A tyrosine set among acidic and amide side chains marks this largely helical site on a Mycobacterium haemophore haem-binding domain-containing protein. The binder is an antibody Fv. All structures and outcomes here come from computation, not from experiment.

Target sequence: MAAADVPADEPEPAPASQPNCTAADLAQVSSGVAAATSAYLFTHPDVNDYFTSLKGQPRSDMRDQLKQYMDANPQTHADLEGIRQPLTDFQNRCR

Starting binder: VH: QVQLVQSGAEVKKPGASVKVSCKASGYNFTYHFMHWVRQAPGQRPEWMGWILPYDGQTKYSQKFQDRVNLTRDTSASTVFMELINLRFEDTAIYYCIRSPSYNPWGQGTLVTVSS VL: EIVLTQSPLSLPVTLGQPASISCRSSQDLLDSDGETYLNWFQQRPGQSPRRLIYKVSNRDSGVPDRFSGSGSGTDFTLRISRVEAEDIGVYYCMQNLKTPLTFGQGTRLEIK

Computed backbone of the complex, before any changes:
Amino acid sequence: MAAADVPADEPEPAPASQPNCTAADLAQVSSGVAAATSAYLFTHPDVNDYFTSLKGQPRSDMRDQLKQYMDANPQTHADLEGIRQPLTDFQNRCR
Amino acid sequence: QVQLVQSGAEVKKPGASVKVSCKASGYNFTYHFMHWVRQAPGQRPEWMGWILPYDGQTKYSQKFQDRVNLTRDTSASTVFMELINLRFEDTAIYYCIRSPSYNPWGQGTLVTVSS
Amino acid sequence: EIVLTQSPLSLPVTLGQPASISCRSSQDLLDSDGETYLNWFQQRPGQSPRRLIYKVSNRDSGVPDRFSGSGSGTDFTLRISRVEAEDIGVYYCMQNLKTPLTFGQGTRLEIK
């Protein structure tokens, strides 16, 4: 399982009065991002191969190596940021 | 245990070229960036560039981009740094460094440029 | 490129006493991921540099707890709580936020 799909931060608790910020909503958004990430990796074998190679390393090392890879490959970075956008929007909305 | 073992010291004349090897062991060589820095006597380290062995992608310091070339041989877990058109000011110890930890450094290769 | 300025450049210290080394960056070293990319290296006489501290304050494995790092923004400090004879050498700050990677001038730690 690729560590790159793990959300970077735990979201702050949503304000009690915010609709569509429940645990179920977070799960739904996260599931959609995971599915889109999987589809992306299956259609980009070079990226998928690099992510797969990181298995078996501590999570902090994987994160740092992925950051270096993304910094060196800005189009891939932009593609994956776009795929993650619904989770980012959820986190911003549900602070 | 991670090790980076570099080729031995070199003495060169101005205008010549040098190629320093760095053999890696103890980690997944293909998927870690390898950097090269040099350190002239009494000076701070100076970054020269990096290579990603996975695809051979490189990035060079603007100062060195016309004279440095980084290559790798993945089957030998080895990175090479070539510096051409050597000058007296290129006298330094050259180090390979695995990132993102930047630890350990290779043992260093002294390149002396003298006439 | 990002310039790192260390002070002092020479630091004579009595064994058992504390030592502090300052590093100032020409720009903020905080990345969008919330991490600050400032490191400290030790270079003992005749040896390759060794990383002591990464991301401002995290000690590398095997680094004695008498070494600590602190700071934020553009101002950073390496502190040795009680200097030992094995601590002699040159200390560098280094940033890995942006290429070219850059080092401070170094601080030479010597025993009085």
């Amino acid at each position: 399982m690729a560590a790159a799909d793990v959300p970077a931060d735990e979201p702050e608790p949503a304000p009690a009065s915010q609709p569509n910020c429940t645990a179920a909503d977070l799960a739904q958004v996260s599931s959609g991002v995971a599915a889109a990430t999987s589809a992306y990796l299956f259609t980009h074998p070079d990226v998928n191969d690099y992510f797969t190679s990181l298995k078996g390393q501590p999570r902090s090392d994987m994160r740092d190596q992925l950051k270096q890879y993304m910094d060196a490959n800005p189009q891939t970075h932009a593609d994956l940021e776009g795929i993650r956008q619904p989770l980012t929007d959820f986190q911003n909305r549900c602070r | 245990q991670v090790q980076l073992v570099q080729s031995g010291a070199e003495v060169k004349k101005p205008g010549a070229s040098v190629k320093v090897s760095c053999k890696a062991s103890g980690y997944n060589f293909t998927y870690h960036f390898m950097h090269w820095v040099r350190q002239a006597p009494g000076q701070r380290p100076e970054w020269m560039g990096w290579i990603l062995p996975y695809d051979g992608q490189t990035k060079y310091s603007q100062k060195f981009q016309d004279r440095v070339n980084l290559t790798r041989d993945t089957s030998a877990s080895t990175v090479f740094m070539e510096l051409i058109n050597l000058r007296f000011e290129d006298t330094a110890i050259y180090y390979c460094i695995r990132s993102p930890s930047y630890n350990p450094w290779g043992q260093g290769t002294l390149v002396t440029v003298s006439s | 490129e990002i310039v790192l300025t260390q002070s002092p450049l020479s630091l004579p210290v009595t064994l058992g006493q504390p030592a502090s080394i300052s590093c100032r960056s020409s720009q903020d070293l905080l990345d969008s991921d919330g991490e600050t990319y400032l490191n400290w290296f030790q270079q003992r006489p005749g040896q390759s540099p060794r990383r002591l501290i990464y991301k401002v304050s995290n000690r590398d494995s095997g680094v004695p707890d008498r070494f600590s790092g602190s700071g934020s923004g553009t101002d950073f400090t390496l502190r040795i709580s009680r200097v030992e004879a094995e601590d002699i050498g040159v200390y560098y700050c280094m940033q890995n936020l942006k290429t070219p990677l850059t080092f401070g001038q170094g601080t030479r730690l010597e025993i009085k």

H: and L: mark the binder's heavy and light chains, and unprefixed residues belong to the target. Numbering is sequential along each chain, not by an antibody scheme. Each variant is compared with its parent, the best design so far.

## Variant 1

Q: Identify the predicted impact of H:Y102H on binding strength.

A: Predicted strength is about unchanged, so the parent stays. This CDR-H3 tyrosine only grazes Q68, and histidine makes no lasting contact, suggesting a peripheral position. Elsewhere, H:H35 gains a hydrogen bond to Q68 and L:E35 loses its salt bridge to R63.

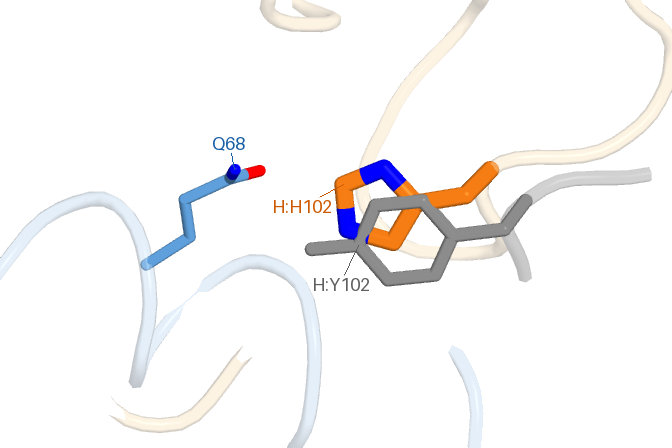
H:Y102H beside Q68, with the old side chain gray, the new one orange and target residues blue. The close-ups each come from a single predicted structure, whose polar contacts are dashed; the text counts only contacts that most of the models share.

## Variant 2

Q: Is the H:Y54F variant expected to bind worse?

A: No, it is predicted to bind better and becomes the parent. The CDR-H2 tyrosine hydrogen-bonds to D49 and the D46 backbone. Phenylalanine gives up both bonds, but keeps the packing against D49 and Y50 and adds D46. The ring seems to be what counts; the hydroxyl may not repay the cost of shedding water.

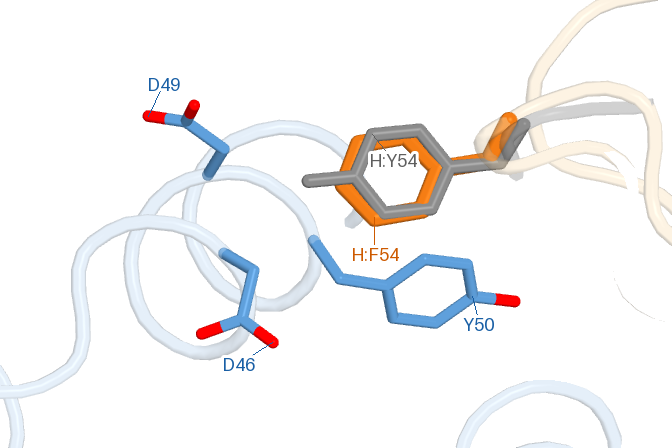
H:Y54F with D46, D49 and Y50.

## Variant 3

Q: Is the H:P100L variant a weaker or stronger partner in the model?

A: Much weaker, it appears, and it is dropped. The CDR-H3 proline rests against D64 and Q65, whereas the leucine variant cannot be placed reliably. A larger, greasy side chain probably fits this polar spot poorly.

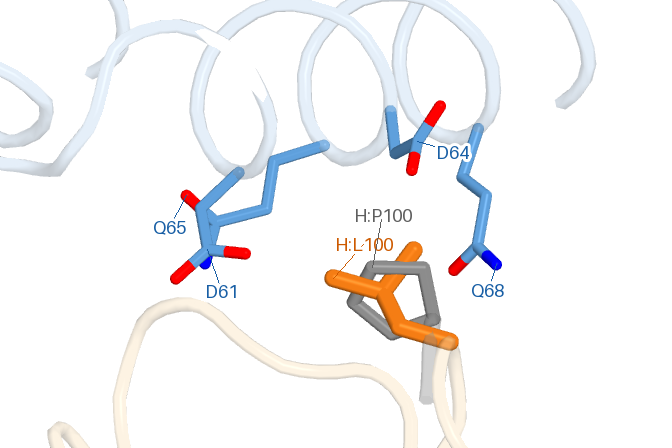
H:P100L with D61, D64, Q65 and Q68.

## Variant 4

Q: What's the computed binding outcome of H:S99N?

A: A large reduction, so the parent stays. Serine in CDR-H3 hydrogen-bonds to Q68, while asparagine merely leans on it, and L:D31 stops packing against K67. These modest changes do not fully explain the size of the drop.

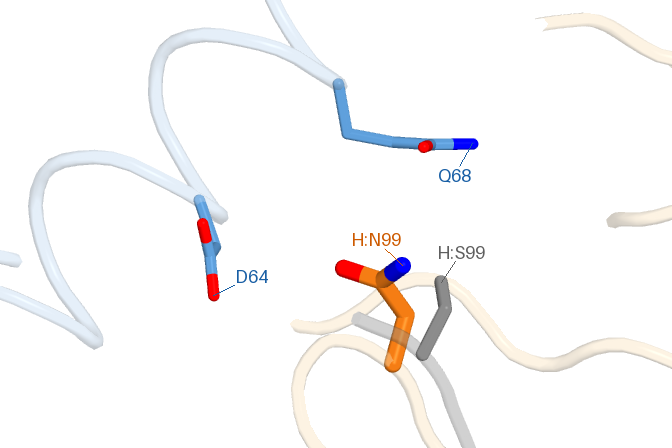
H:S99N with D64 and Q68.

## Variant 5

Q: Does H:Y31V/H:S99D/L:D31Y weaken the modelled interaction?

A: No, the modelled interaction tightens, and all three mutations carry forward. In CDR-H1, valine keeps the backbone hydrogen bonds to Y50 and Q65 and extends the packing from Y50 and S53 to L54 and Q57. H:D99 gives up the bond to Q68, so that bond is evidently dispensable. In CDR-L1, tyrosine lies against K67 without aspartate's salt bridge, and the L:L97 backbone gains a hydrogen bond to K67. This variant alone cannot divide the credit.

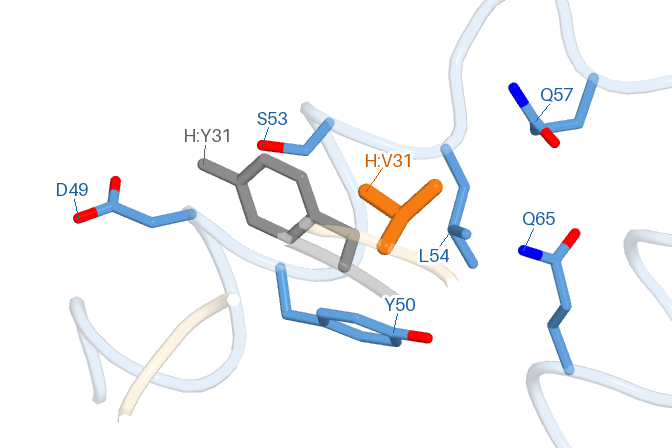
H:Y31V with D49, Y50, S53, L54, Q57 and Q65.

## Variant 6

Q: Claim: the L:Y37S variant and the parent are predicted to bind about equally. True or false?

A: False; the variant is predicted to bind worse and is set aside. The CDR-L1 tyrosine packs against K67, apparently beyond serine's reach. The L:L97 bond to K67 also goes, and a new bond from L:Y31 to D71 does not seem to compensate.

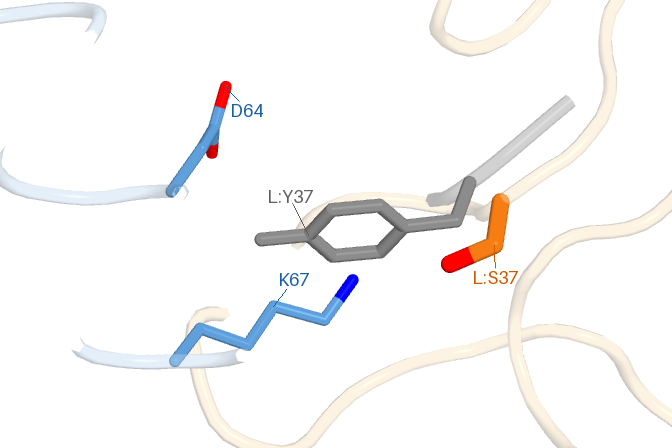
L:Y37S with D64 and K67.

## Variant 7

Q: Identify the predicted impact of H:P100R on binding strength.

A: Predicted strength falls sharply, and the parent stays. Proline touches D61, D64 and Q65, but arginine keeps only D64. Despite the nearby acids, no salt bridge forms. As with leucine, size is the likely obstacle.

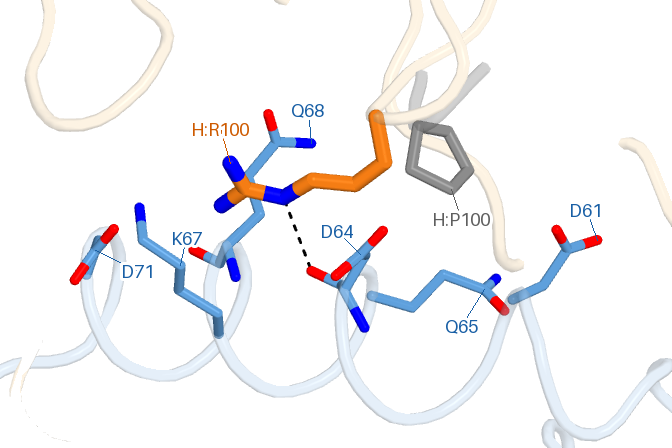
H:P100R with D61, D64, Q65, K67, Q68 and D71.

## Variant 8

Q: Is the L:Y31F variant expected to bind worse?

A: No, about equally in the prediction, so tyrosine is retained. Either ring packs against K67, which suggests that the hydroxyl adds little. L:D33 comes near the like-charged D64 without an evident net cost.

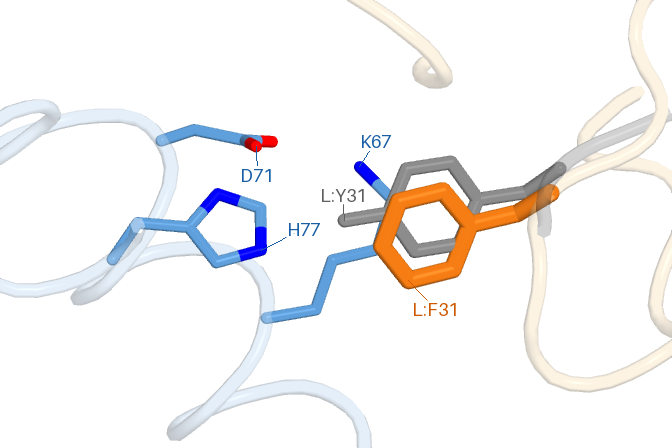
L:Y31F with K67, D71 and H77.

## Variant 9

Q: Is the L:Y31D variant a weaker or stronger partner in the model?

A: Weaker, it appears, so tyrosine stays. Aspartate still packs against K67 and restores the salt bridge, but the L:L97 bond to K67 is lost. This reversal isolates one mutation from variant 5 and shows that it contributes. A ring along lysine's hydrocarbon stem may be worth more than an exposed charge pair.

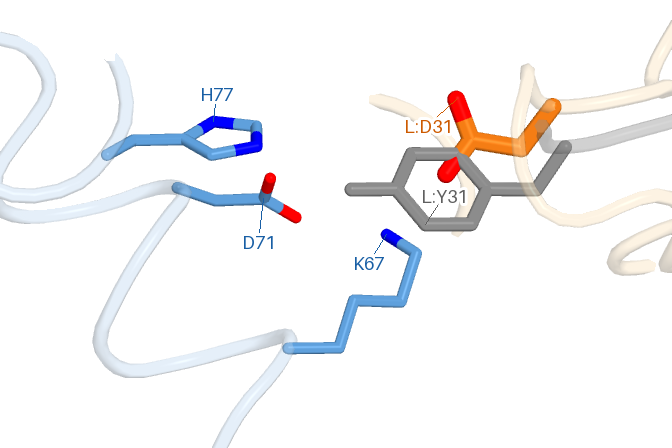
L:Y31D with K67, D71 and H77.

## Variant 10

Q: What's the computed binding outcome of H:F33H?

A: A large reduction, and the mutation is discarded. The CDR-H1 phenylalanine spans Q68, Y69 and A72, while histidine touches only Q68. The smaller, more polar ring probably leaves the hydrophobic Y69 and A72 surface poorly covered.

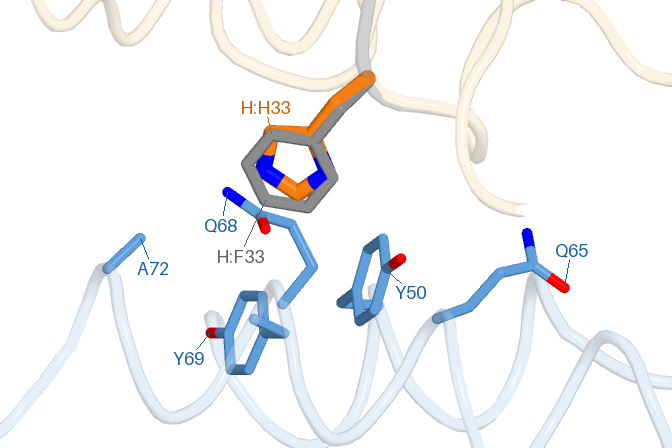
H:F33H with Y50, Q65, Q68, Y69 and A72.

## Variant 11

Q: Does H:H32R/H:D99Y/L:Y31S weaken the modelled interaction?

A: Yes, it weakens in the model, and none of the three is kept. Arginine in CDR-H1 trades a hydrogen bond to Q65 for a salt bridge to D61, and H:Y99 packs against D64 and Q68. L:S31 hardly reaches K67, and the L:L97 bond disappears. Losing that ring fits variant 9, though no single mutation can be blamed.

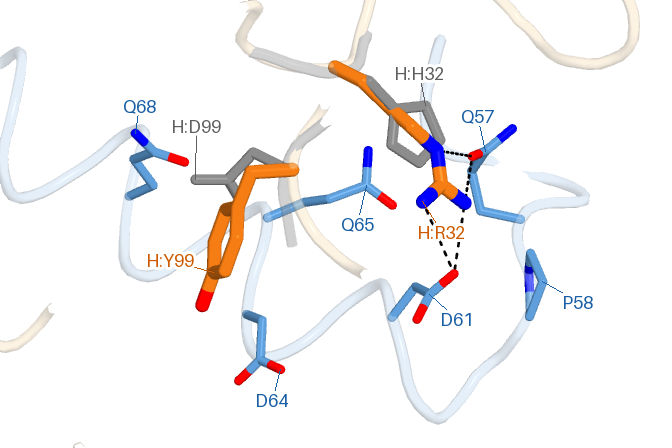
H:H32R/H:D99Y with Q57, P58, D61, D64, Q65 and Q68.

## Variant 12

Q: Claim: the H:F54D variant and the parent are predicted to bind about equally. True or false?

A: False; the variant is predicted to bind far worse and is dropped. Phenylalanine covers D49, Y50 and S53, whereas aspartate yields no dependable binding arrangement. It removes the ring and would put a negative charge near D46 and D49, probably causing repulsion.

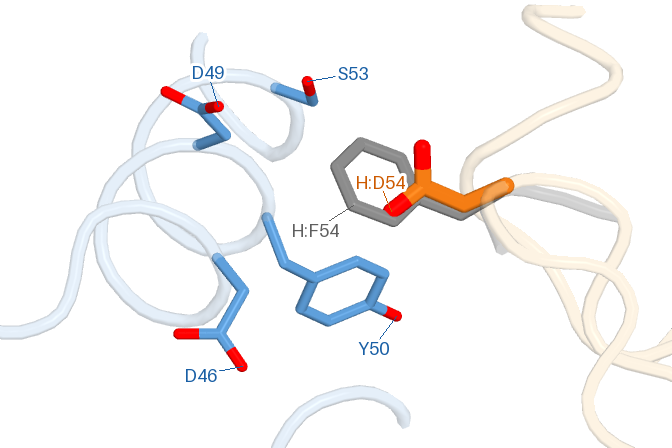
H:F54D, laid onto the parent's pose, with D46, D49, Y50 and S53.

## Variant 13

Q: Identify the predicted impact of H:P100S on binding strength.

A: Predicted strength increases, making this the new parent. Proline only packs here, but serine hydrogen-bonds to both D61 and D64. A small donor seems well suited to these carboxylates. CDR-H1 also adjusts: H:H32 swaps its hydrogen bonds for packing against D61 and Q65, and the backbone bond to Q65 passes from H:V31 to H:F33.

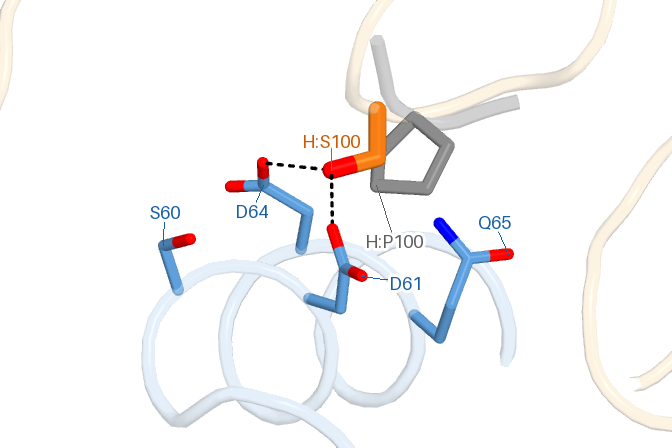
H:P100S with S60, D61, D64 and Q65.

## Variant 14

Q: Is the H:H35T/H:F54W/H:S100Y variant expected to bind worse?

A: Yes, far worse by prediction, so the parent stays. Threonine in CDR-H1 loses histidine's faint touch on Q68, while tryptophan keeps D49 and Y50 and adds S53. H:Y100 abandons D61 and D64 to bond with Q68 and D71 instead. Bulk at this position is again a suspect, but its effect is not isolated.

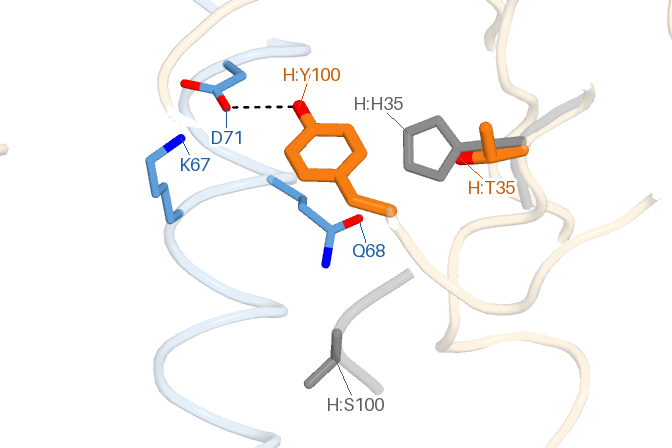
H:S100Y/H:H35T, with the parent laid onto the new pose, beside K67, Q68 and D71.

## Variant 15

Q: Is the L:E35D variant a weaker or stronger partner in the model?

A: Apparently neither, and glutamate is retained. Both acids form a salt bridge from CDR-L1 to R63, and L:D33 adds another in the variant. Arginine's flexible side chain can probably accommodate either length.

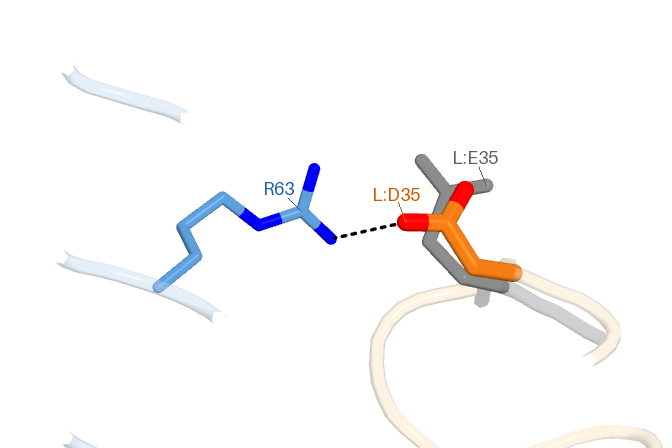
L:E35D with R63.

## Variant 16

Q: What's the computed binding outcome of H:H32G/H:Q57Y/L:Y37L?

A: A large reduction, and all three are discarded. In the parent, H:H32 packs against D61 and Q65, H:Q57 in CDR-H2 hydrogen-bonds to N73, and L:Y37 lies against K67. The variant has no trustworthy placement, so the effects of disturbing these three contacts cannot be separated.

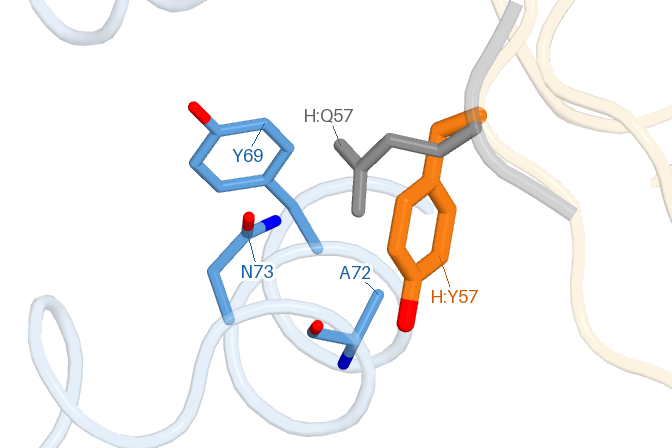
H:Q57Y, laid onto the parent's pose, with Y69, A72 and N73.

## Variant 17

Q: Does H:L52H weaken the modelled interaction?

A: Yes, it weakens greatly in the model, and leucine stays. Both side chains pack against Y50 and Y69 from CDR-H2, but with histidine, H:V31 loses its packing against Y50 and L54. A polar ring probably suits this aromatic patch poorly and may displace the neighboring loop.

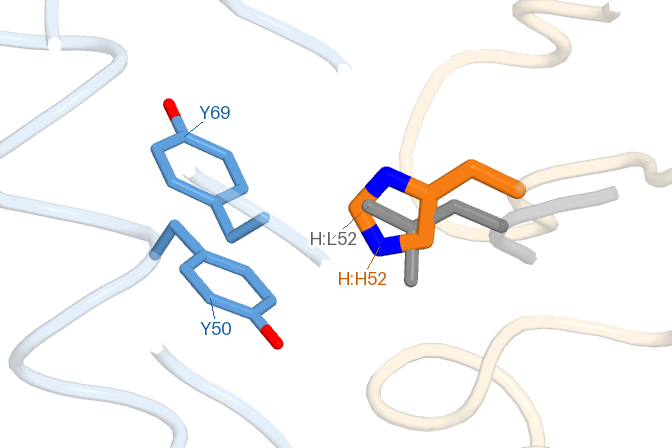
H:L52H with Y50 and Y69.

## What this target wants

The best design is variant 13, which carries H:Y31V/H:Y54F/H:S99D/H:P100S/L:D31Y. It is predicted to bind far better than the starting binder, with a confidently modelled interface.

Final binder: VH: QVQLVQSGAEVKKPGASVKVSCKASGYNFTVHFMHWVRQAPGQRPEWMGWILPFDGQTKYSQKFQDRVNLTRDTSASTVFMELINLRFEDTAIYYCIRDSSYNPWGQGTLVTVSS VL: EIVLTQSPLSLPVTLGQPASISCRSSQDLLYSDGETYLNWFQQRPGQSPRRLIYKVSNRDSGVPDRFSGSGSGTDFTLRISRVEAEDIGVYYCMQNLKTPLTFGQGTRLEIK

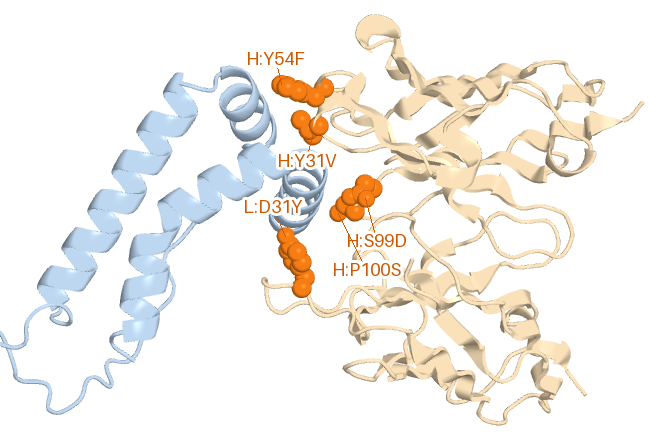
The whole final complex, with the target pale blue, the binder pale orange and side chains that differ from the start as orange spheres.

The predictions favor nonpolar side chains over Y50, Y69 and A72: phenylalanine at H:33 and H:54, and leucine at H:52. H:V31 and H:D99 accompany an improvement, though neither is tested alone.

At H:100 they favor a small hydrogen-bond donor facing D61 and D64. Around K67 they favor rings, with tyrosine or phenylalanine at L:31 and tyrosine at L:37. Either acid serves at L:35 opposite R63, and H:102 tolerates histidine.

They disfavor bulk at H:100, histidine at H:33 or H:52, aspartate at H:54 or L:31, asparagine at H:99 and serine at L:37. On this surface, an added salt bridge or hydrogen bond does not reliably make up for well-fitted packing.